A nanobody against a two-component system response regulator

The site on this two-component system response regulator mixes acidic and oily side chains on a largely helical surface. A binder has to cover the nonpolar ones, which gain from leaving water, without stranding carboxylates that need water or a polar partner. The effects on binding described here, like the structures, come from computation and have not been measured.

The target sequence is: MFEKKPVVGCVKKTVLVVDDEPDILTTVSEILEMNDYIVFTARNGNECLEKLEDLTPDLILLDVMMPGITTKEILDEMDQDEKLEKTKVIFLTAVGLTEAEKEHLLARKHVVDFIQKPFDVDDLIKRIKSAVG

The starting nanobody is: QVQLVETGGGLVQAGGSLRLSCAASGNISRIRSMGWFRQAPGKQRELVAAILSNGIKVYADSVKGRFTISRDNTKGSVYLQMNSLKPEDTAVYYCAAVVRLPNGSTLAYWGRGTQVTVSS

Predicted structure:
């Protein structure tokens, strides 16, 4: 007799996309929906934190350099929330990162990768699949 | 419910052109985005091109400049003009449509696919 909830392998992965550019939110969300992800969006860090009160995504795609709450503050809040222990973060960045900067970002608990804007759609999908399946 | 039917596939020599068509039927008013995916033997299905709800067109890097996607929203049809075809473009091409349901969830519908074979 199976458990009440569905088998884990049949559940779609959930992605939260955080970016203040509407075209990025639309592009990323609809491409991922076509690739069988459940997608939520947030336009800034405050909206991101509000959604994380009720949502435990498998992955957050987090824009660097948003106005308001910093990426550091978001990661610090996530570190304090046990429900988000397994949630992964991939940064979206408009700037080229040095190897030292990449190393610092990857040292944070939740951070697993970064994607430079503008991005190749195939590369975006591959990196997300590599992170969460 | 939406049903998708692809047409226009076939055999073509390298450098040639094909135009794929995808006709949607059923509850087509709820389609928010449509696109084309392809799957070559032994490879995973990959996005080729899509038209998003805001009208933005997206292309895989491997087809940029050679393929053009277009859409007729009134008919729920999407088209893929494929020029300068290469043997690497050989695959089954699938039409996909994403529908937003009233409860806020989304559902992707897929066609059965059409074979494109590019001979050298």
């Amino acid at each position: 007799m199976f458990e009440k909830k569905p088998v884990v392998g049949c559940v779609k992965k959930t992605v939260l996309v955080v970016d203040d550019e509407p075209d990025i939110l639309t592009t990323v969300s609809e491409i991922l929906e076509m690739n069988d992800y459940i997608v939520f969006t947030a336009r800034n860090g405050n909206e991101c934190l509000e959604k994380l009160e009720d949502l435990t995504p498998d992955l957050i795609l987090l824009d660097v350099m948003m106005p308001g709450i910093t990426t550091k503050e978001i990661l610090d809040e996530m570190d304090q929330d046990e429900k988000l222990e397994k949630t992964k973060v991939i940064f979206l960045t408009a700037v080229g990162l040095t190897e030292a900067e990449k190393e610092h970002l990857l040292a944070r608990k939740h951070v697993v990768d970064f994607i430079q804007k503008p991005f190749d759609v195939d590369d975006l999908i591959k990196r997300i699949k590599s992170a969460v399946g | 419910q939406v049903q998708l039917v692809e047409t226009g596939g076939g055999l073509v020599q390298a450098g040639g052109s094909l135009r794929l068509s995808c006709a949607a039927s059923g509850n087509i008013s709820r389609i928010r985005s449509m696109g084309w995916f392809r799957q070559a033997p032994g490879k995973q299905r990959e996005l080729v091109a899509a038209i998003l709800s805001n009208g933005i067109k997206v292309y895989a890097d491997s087809v940029k400049g050679r393929f053009t996607i277009s859409r007729d929203n009134t008919k729920g049809s999407v088209y893929l003009q494929m020029n300068s075809l290469k043997p690497e473009d050989t695959a089954v091409y699938y039409c996909a449509a994403v529908v937003r349901l009233p409860n806020g969830s989304t559902l992707a519908y897929w066609g059965r696919g059409t074979q494109v074979t590019v001979s050298s």

Residues are numbered sequentially along each chain, without an antibody numbering scheme. At the outset, the binder's F37, A50 and V98 meet the target's M34, its V58 lies against the target's I31 and V121, and its R32 pairs with the target's E30 and E33. Every mutation is in the binder, and each variant is built on and compared with the best design so far.

The first variant combines I to L at position 56 with V to W at position 58, both in CDR2, and is a poorer predicted binder. L56 gives up isoleucine's contact with the target's D23 and only grazes T27, while W58 keeps V121 but loses I31. Packing suffers at both positions, so neither mutation can be singled out.

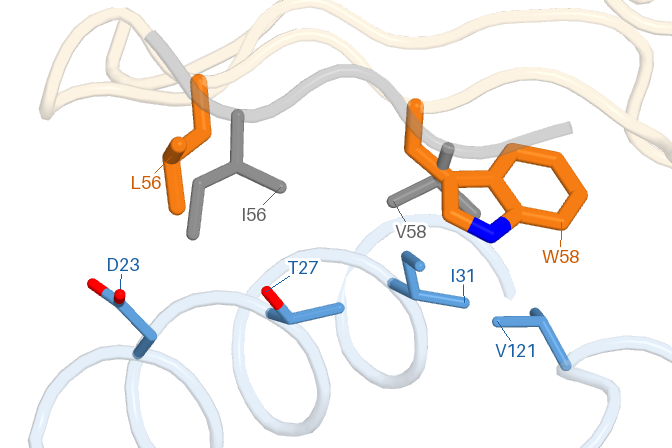
I to L at position 56 and V to W at position 58 near target D23, T27, I31 and V121, with old side chains gray, new ones orange and target residues blue. These views use one predicted model apiece and draw its polar contacts as dashes; the text counts only contacts that most of the models share.

With R to E at position 32 and I to V at position 56, the modelled interaction gets far weaker. No reliable pose emerges. Putting an acid where arginine paired with the target's E30 and E33 probably turns attraction into repulsion, although shortening the side chain beside D23 may contribute.

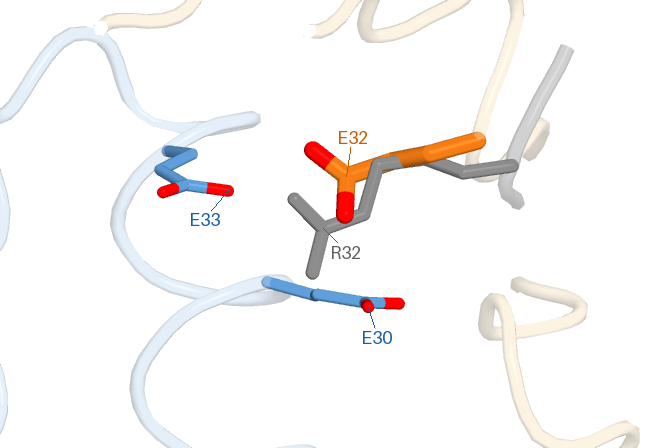
R to E at position 32, with target E30 and E33.

R to S at position 100, in CDR3, leaves the modelled interaction essentially unchanged. Neither side chain holds a lasting contact with the target in this setting, and the arginine stays.

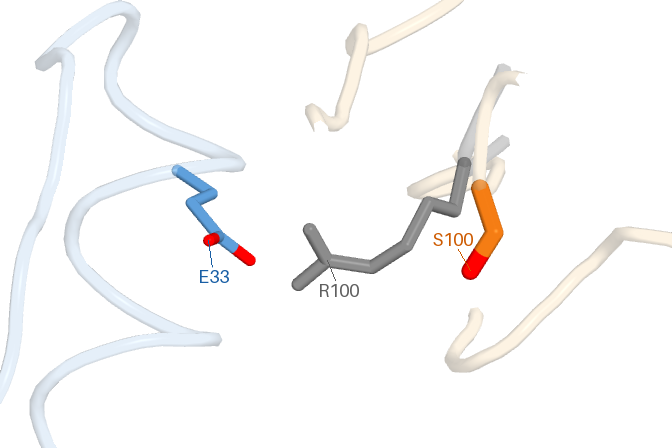
R to S at position 100, with target E33.

G to V at position 35, in CDR1, gives a poorer predicted binder. The glycine just brushes the target's M34, and with valine the complex cannot be placed with confidence. A branched side chain may occupy space that the methionine needs.

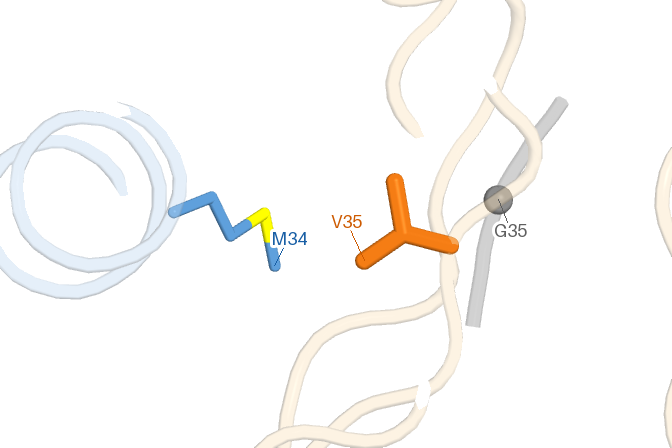
G to V at position 35, with target M34.

After A to Q at position 50, the variant is about as good a predicted binder as before. Glutamine keeps the contact with the target's M34 and adds a hydrogen bond to the backbone of E30. Elsewhere, the binder's L47 and N54 lose their packing on the target's V121 and T26, perhaps cancelling that gain.

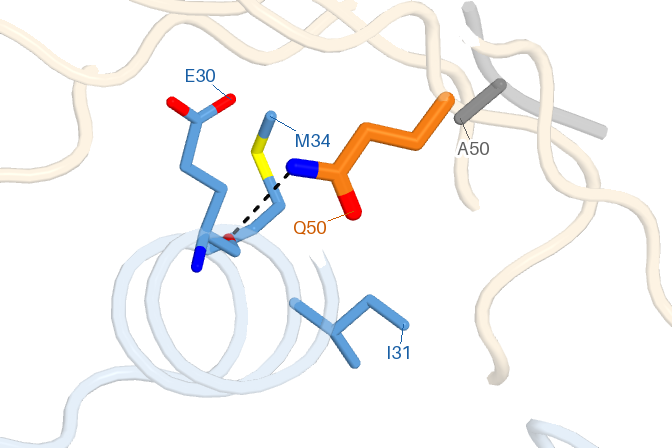
A to Q at position 50, with target E30, I31 and M34.

L to A at position 52 makes the modelled interaction stronger. Leucine lay against the target's T27 and E30, whereas alanine touches only T27. New contacts appear elsewhere: the binder's S33 meets E30, its N54 hydrogen-bonds to T27, and its K64 forms a salt bridge with the target's D120. Removing bulk seems to let the surfaces settle together, and this becomes the best design so far.

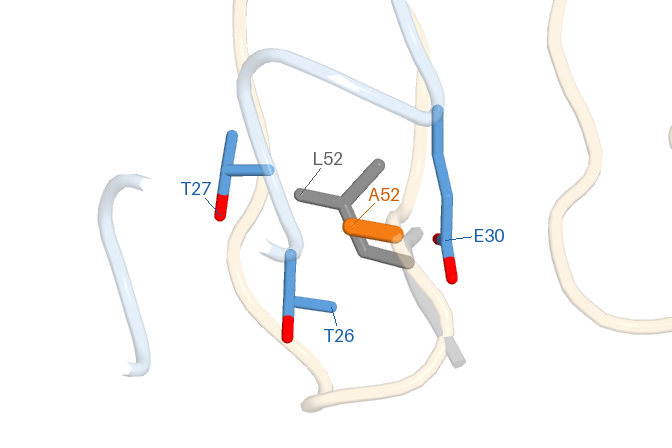
L to A at position 52, with target T26, T27 and E30.

Pairing S to Y at position 33 with N to T at position 54 yields a much poorer predicted binder. The serine sat against the target's E30 and the asparagine hydrogen-bonded to D23 and T27, but the variant has no dependable pose. The ring may crowd the helix, or the shorter threonine may fail to reach those partners.

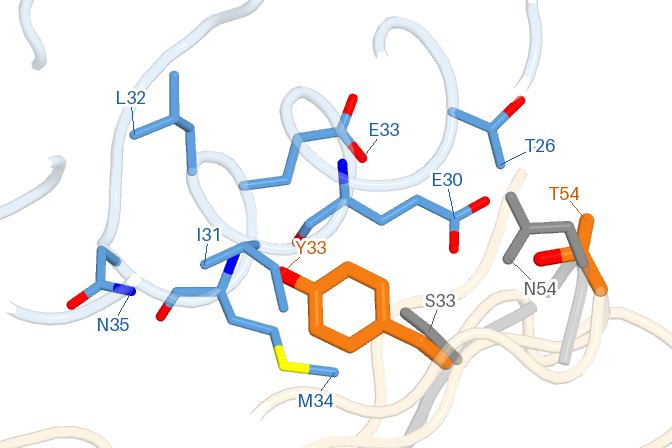
S to Y at position 33 and N to T at position 54, overlaid on the earlier pose, with target T26 and E30 through N35.

With S to A at position 33, the modelled interaction gets stronger. Both side chains rest on the target's E30, so the contacts do not explain the gain. Possibly a methyl group is easier to bury here than a hydroxyl. The alanine is carried forward.

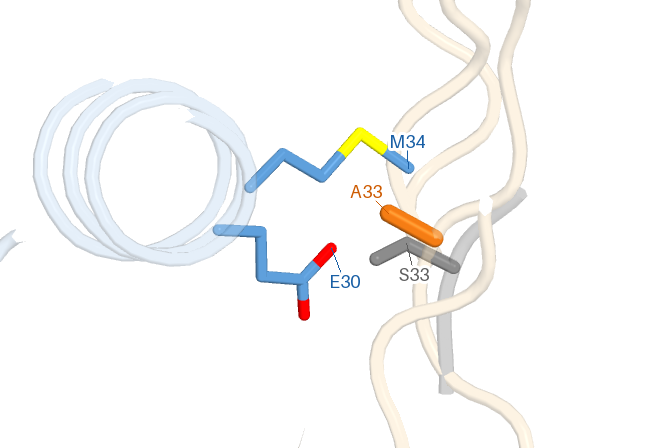
S to A at position 33, with target E30 and M34.

A to F at position 50 weakens the modelled interaction. Where alanine now only skims the target's I31 and M34, the ring presses on both and on E30. The binder's L47 gains contact with V121, but its K64 loses the salt bridge to D120. A rigid ring may shift the fit in a way that flexible glutamine did not.

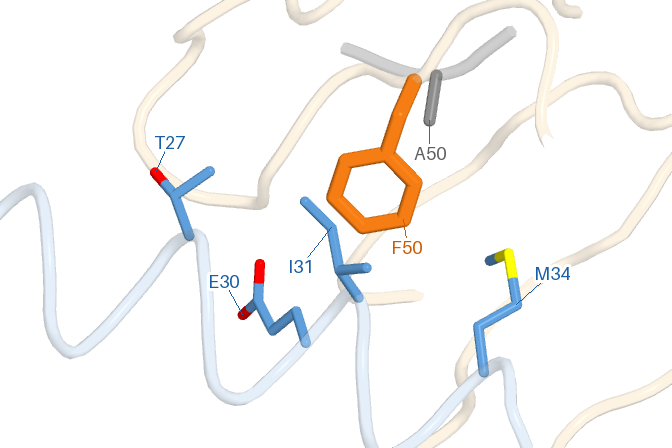
A to F at position 50, with target T27, E30, I31 and M34.

V to I at position 58 makes little difference to the modelled interaction. Isoleucine preserves valine's packing on the target's I31 and V121 and also reaches T27. Either branched side chain appears to suit this oily patch, and valine is retained.

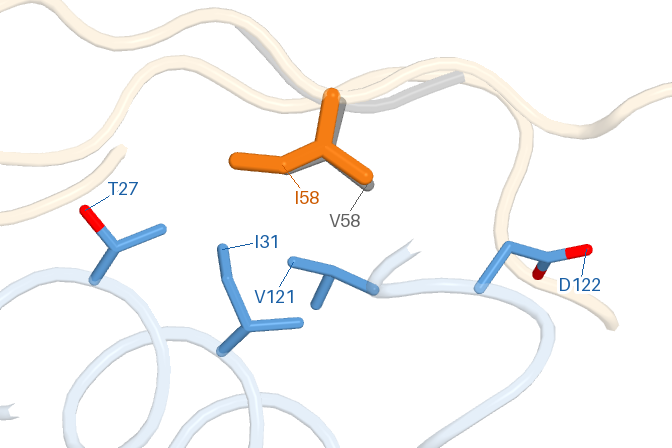
V to I at position 58, with target T27, I31, V121 and D122.

The variant with A to P at position 33 and G to A at position 35 is a far poorer predicted binder. Both new residues press on the target's M34, with proline still touching E30, but the pose shifts and the binder's F37 leaves the target's N35. Added bulk around the methionine, or proline's backbone constraint, may displace the nanobody.

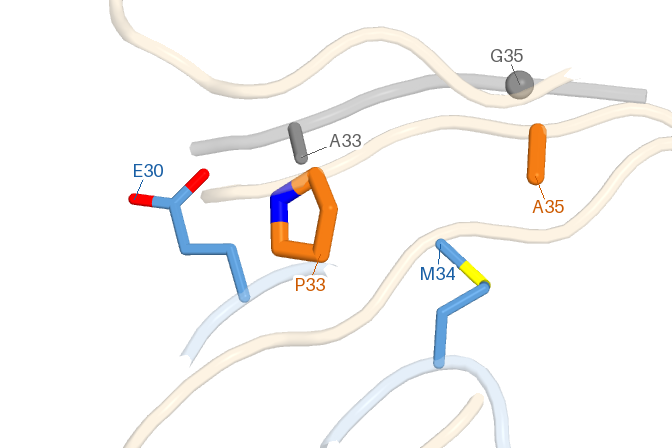
A to P at position 33 and G to A at position 35, with target E30 and M34.

When G to N at position 35 accompanies Y to H at position 59, the modelled interaction gets much weaker. The original residues only lightly touched the target, glycine at M34 and tyrosine at D120 and D122, yet the variant finds no convincing pose. Crowding at position 35 would fit the valine result, though the histidine is not tested alone.

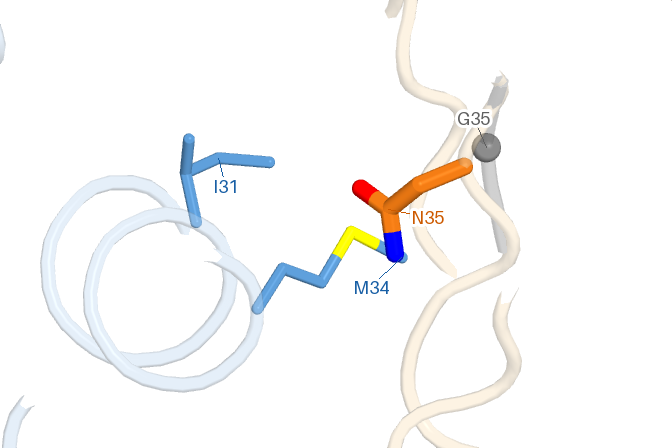
G to N at position 35, overlaid on the earlier pose, with target I31 and M34.

A to Q at position 96 and V to L at position 98, both in CDR3, give a better predicted binder. Alanine scarcely reached the target's M34, whereas glutamine lies against it and hydrogen-bonds to its backbone. Leucine keeps valine's contacts with E33 and M34 and extends to E30. Farther away, the binder's L47 packs on the target's V121, Y59 forms a backbone hydrogen bond with it, and A60 meets D122. The longer side chains plausibly fill spare room, though their shares cannot be separated. Both enter the best design so far.

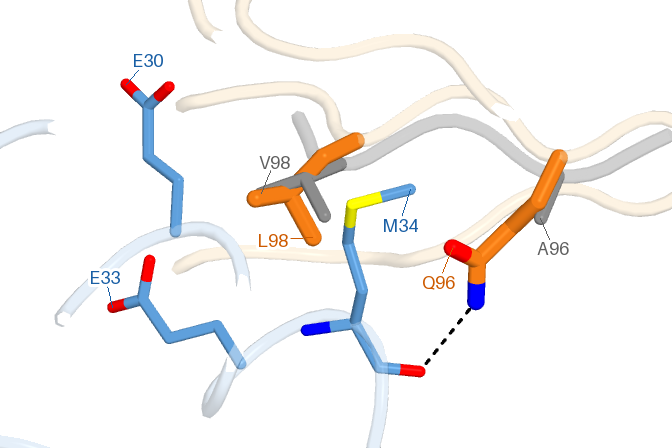
A to Q at position 96 and V to L at position 98, with target E30, E33 and M34.

G to Y at position 35 makes the modelled interaction far weaker. Glycine's light touch on the target's M34 gives way to a complex with no trustworthy pose. Every side chain tried here has come with a loss, which suggests that the empty space itself matters.

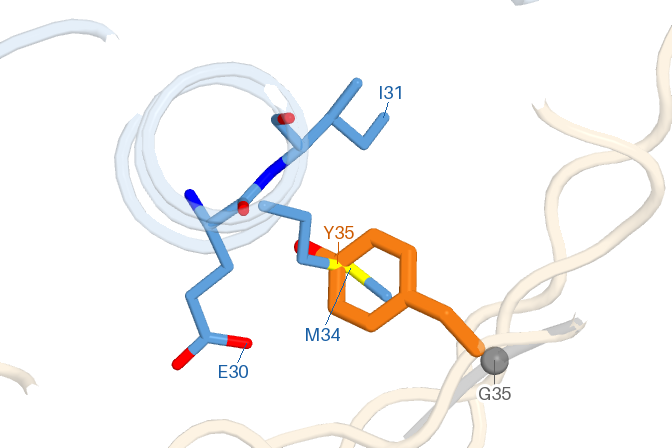
G to Y at position 35, overlaid on the earlier pose, with target E30, I31 and M34.

For S to L at position 105, the modelled interaction stays much the same, and the mutation is not kept. Neither residue consistently touches the target. A salt bridge that the binder's R100 has by now formed with the target's E33 disappears at no evident cost.

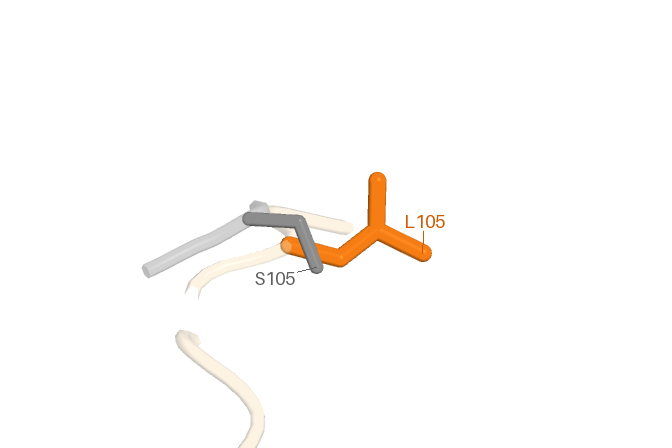
S to L at position 105, with no target residue close enough to draw.

Together, N to H at position 54 and R to I at position 100 produce a poorer predicted binder. Histidine still hydrogen-bonds to the target's T27 and the backbone of D23, but loses asparagine's bond to the D23 side chain. Isoleucine cannot pair with E33, and the binder's A52 comes off T27. Since the E33 bridge was dispensable in the previous variant, position 54 is the likelier cause, though this is unproven.

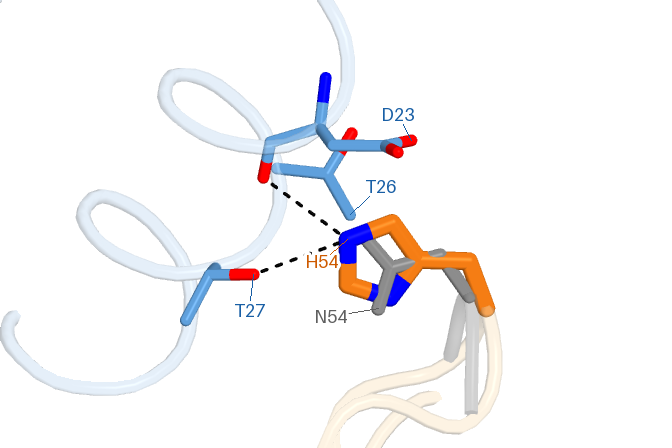
N to H at position 54, with target D23, T26 and T27.

Q to F at position 96 leaves a much poorer predicted binder. Glutamine both packed on the target's M34 and bonded to its backbone, and with phenylalanine no pose is well defined. The ring cannot supply that hydrogen bond and may also be too wide.

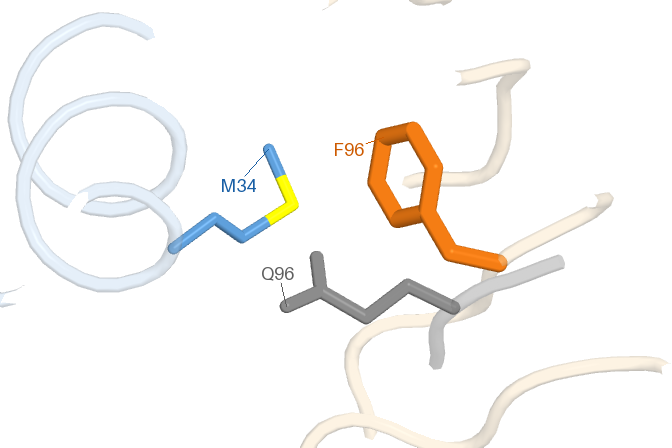
Q to F at position 96, with target M34.

With A to P at position 52, the modelled interaction holds about level. The compact ring adds the target's E30 and I31 to alanine's contact with T27, and the binder's L47 reaches I31. However, its Y59 loses the backbone bond to V121 and its R100 the bridge to E33. These changes may balance, and alanine remains.

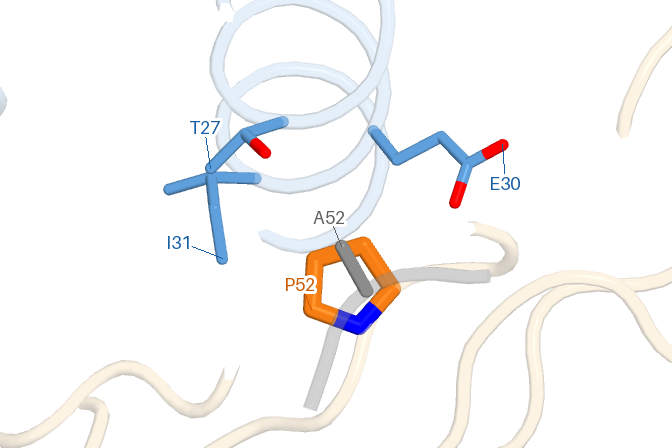
A to P at position 52, with target T27, E30 and I31.

The best design overall carries S to A at position 33, L to A at position 52, A to Q at position 96 and V to L at position 98. It is a far better predicted binder than the starting nanobody, and its interface is modelled with confidence.

Its sequence is: QVQLVETGGGLVQAGGSLRLSCAASGNISRIRAMGWFRQAPGKQRELVAAIASNGIKVYADSVKGRFTISRDNTKGSVYLQMNSLKPEDTAVYYCQALVRLPNGSTLAYWGRGTQVTVSS

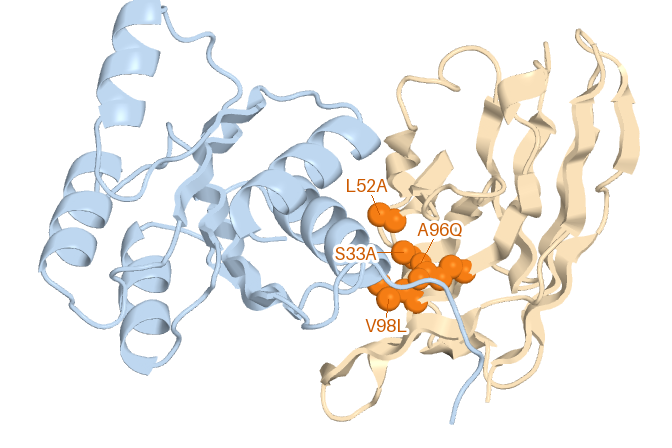
The whole final complex, with the target pale blue, the binder pale orange and the side chains that differ from the start as orange spheres.

The predictions favor a binder that surrounds the target's M34 without crowding it, using F37, A50, Q96 and L98, with glycine at position 35 and the glutamine bonding to the target's backbone. They favor small side chains at binder positions 33 and 52, against the helix, and valine or isoleucine at position 58, over the target's I31 and V121. The target's acids are met by polar or positive partners: the binder's R32 and S53 at E30, N54 at D23, and K64 at D120. The choices to avoid are any side chain at position 35, phenylalanine at 50 or 96 and, on evidence from paired mutations only, an acid at 32 or an aromatic ring at 33, 54 or 58.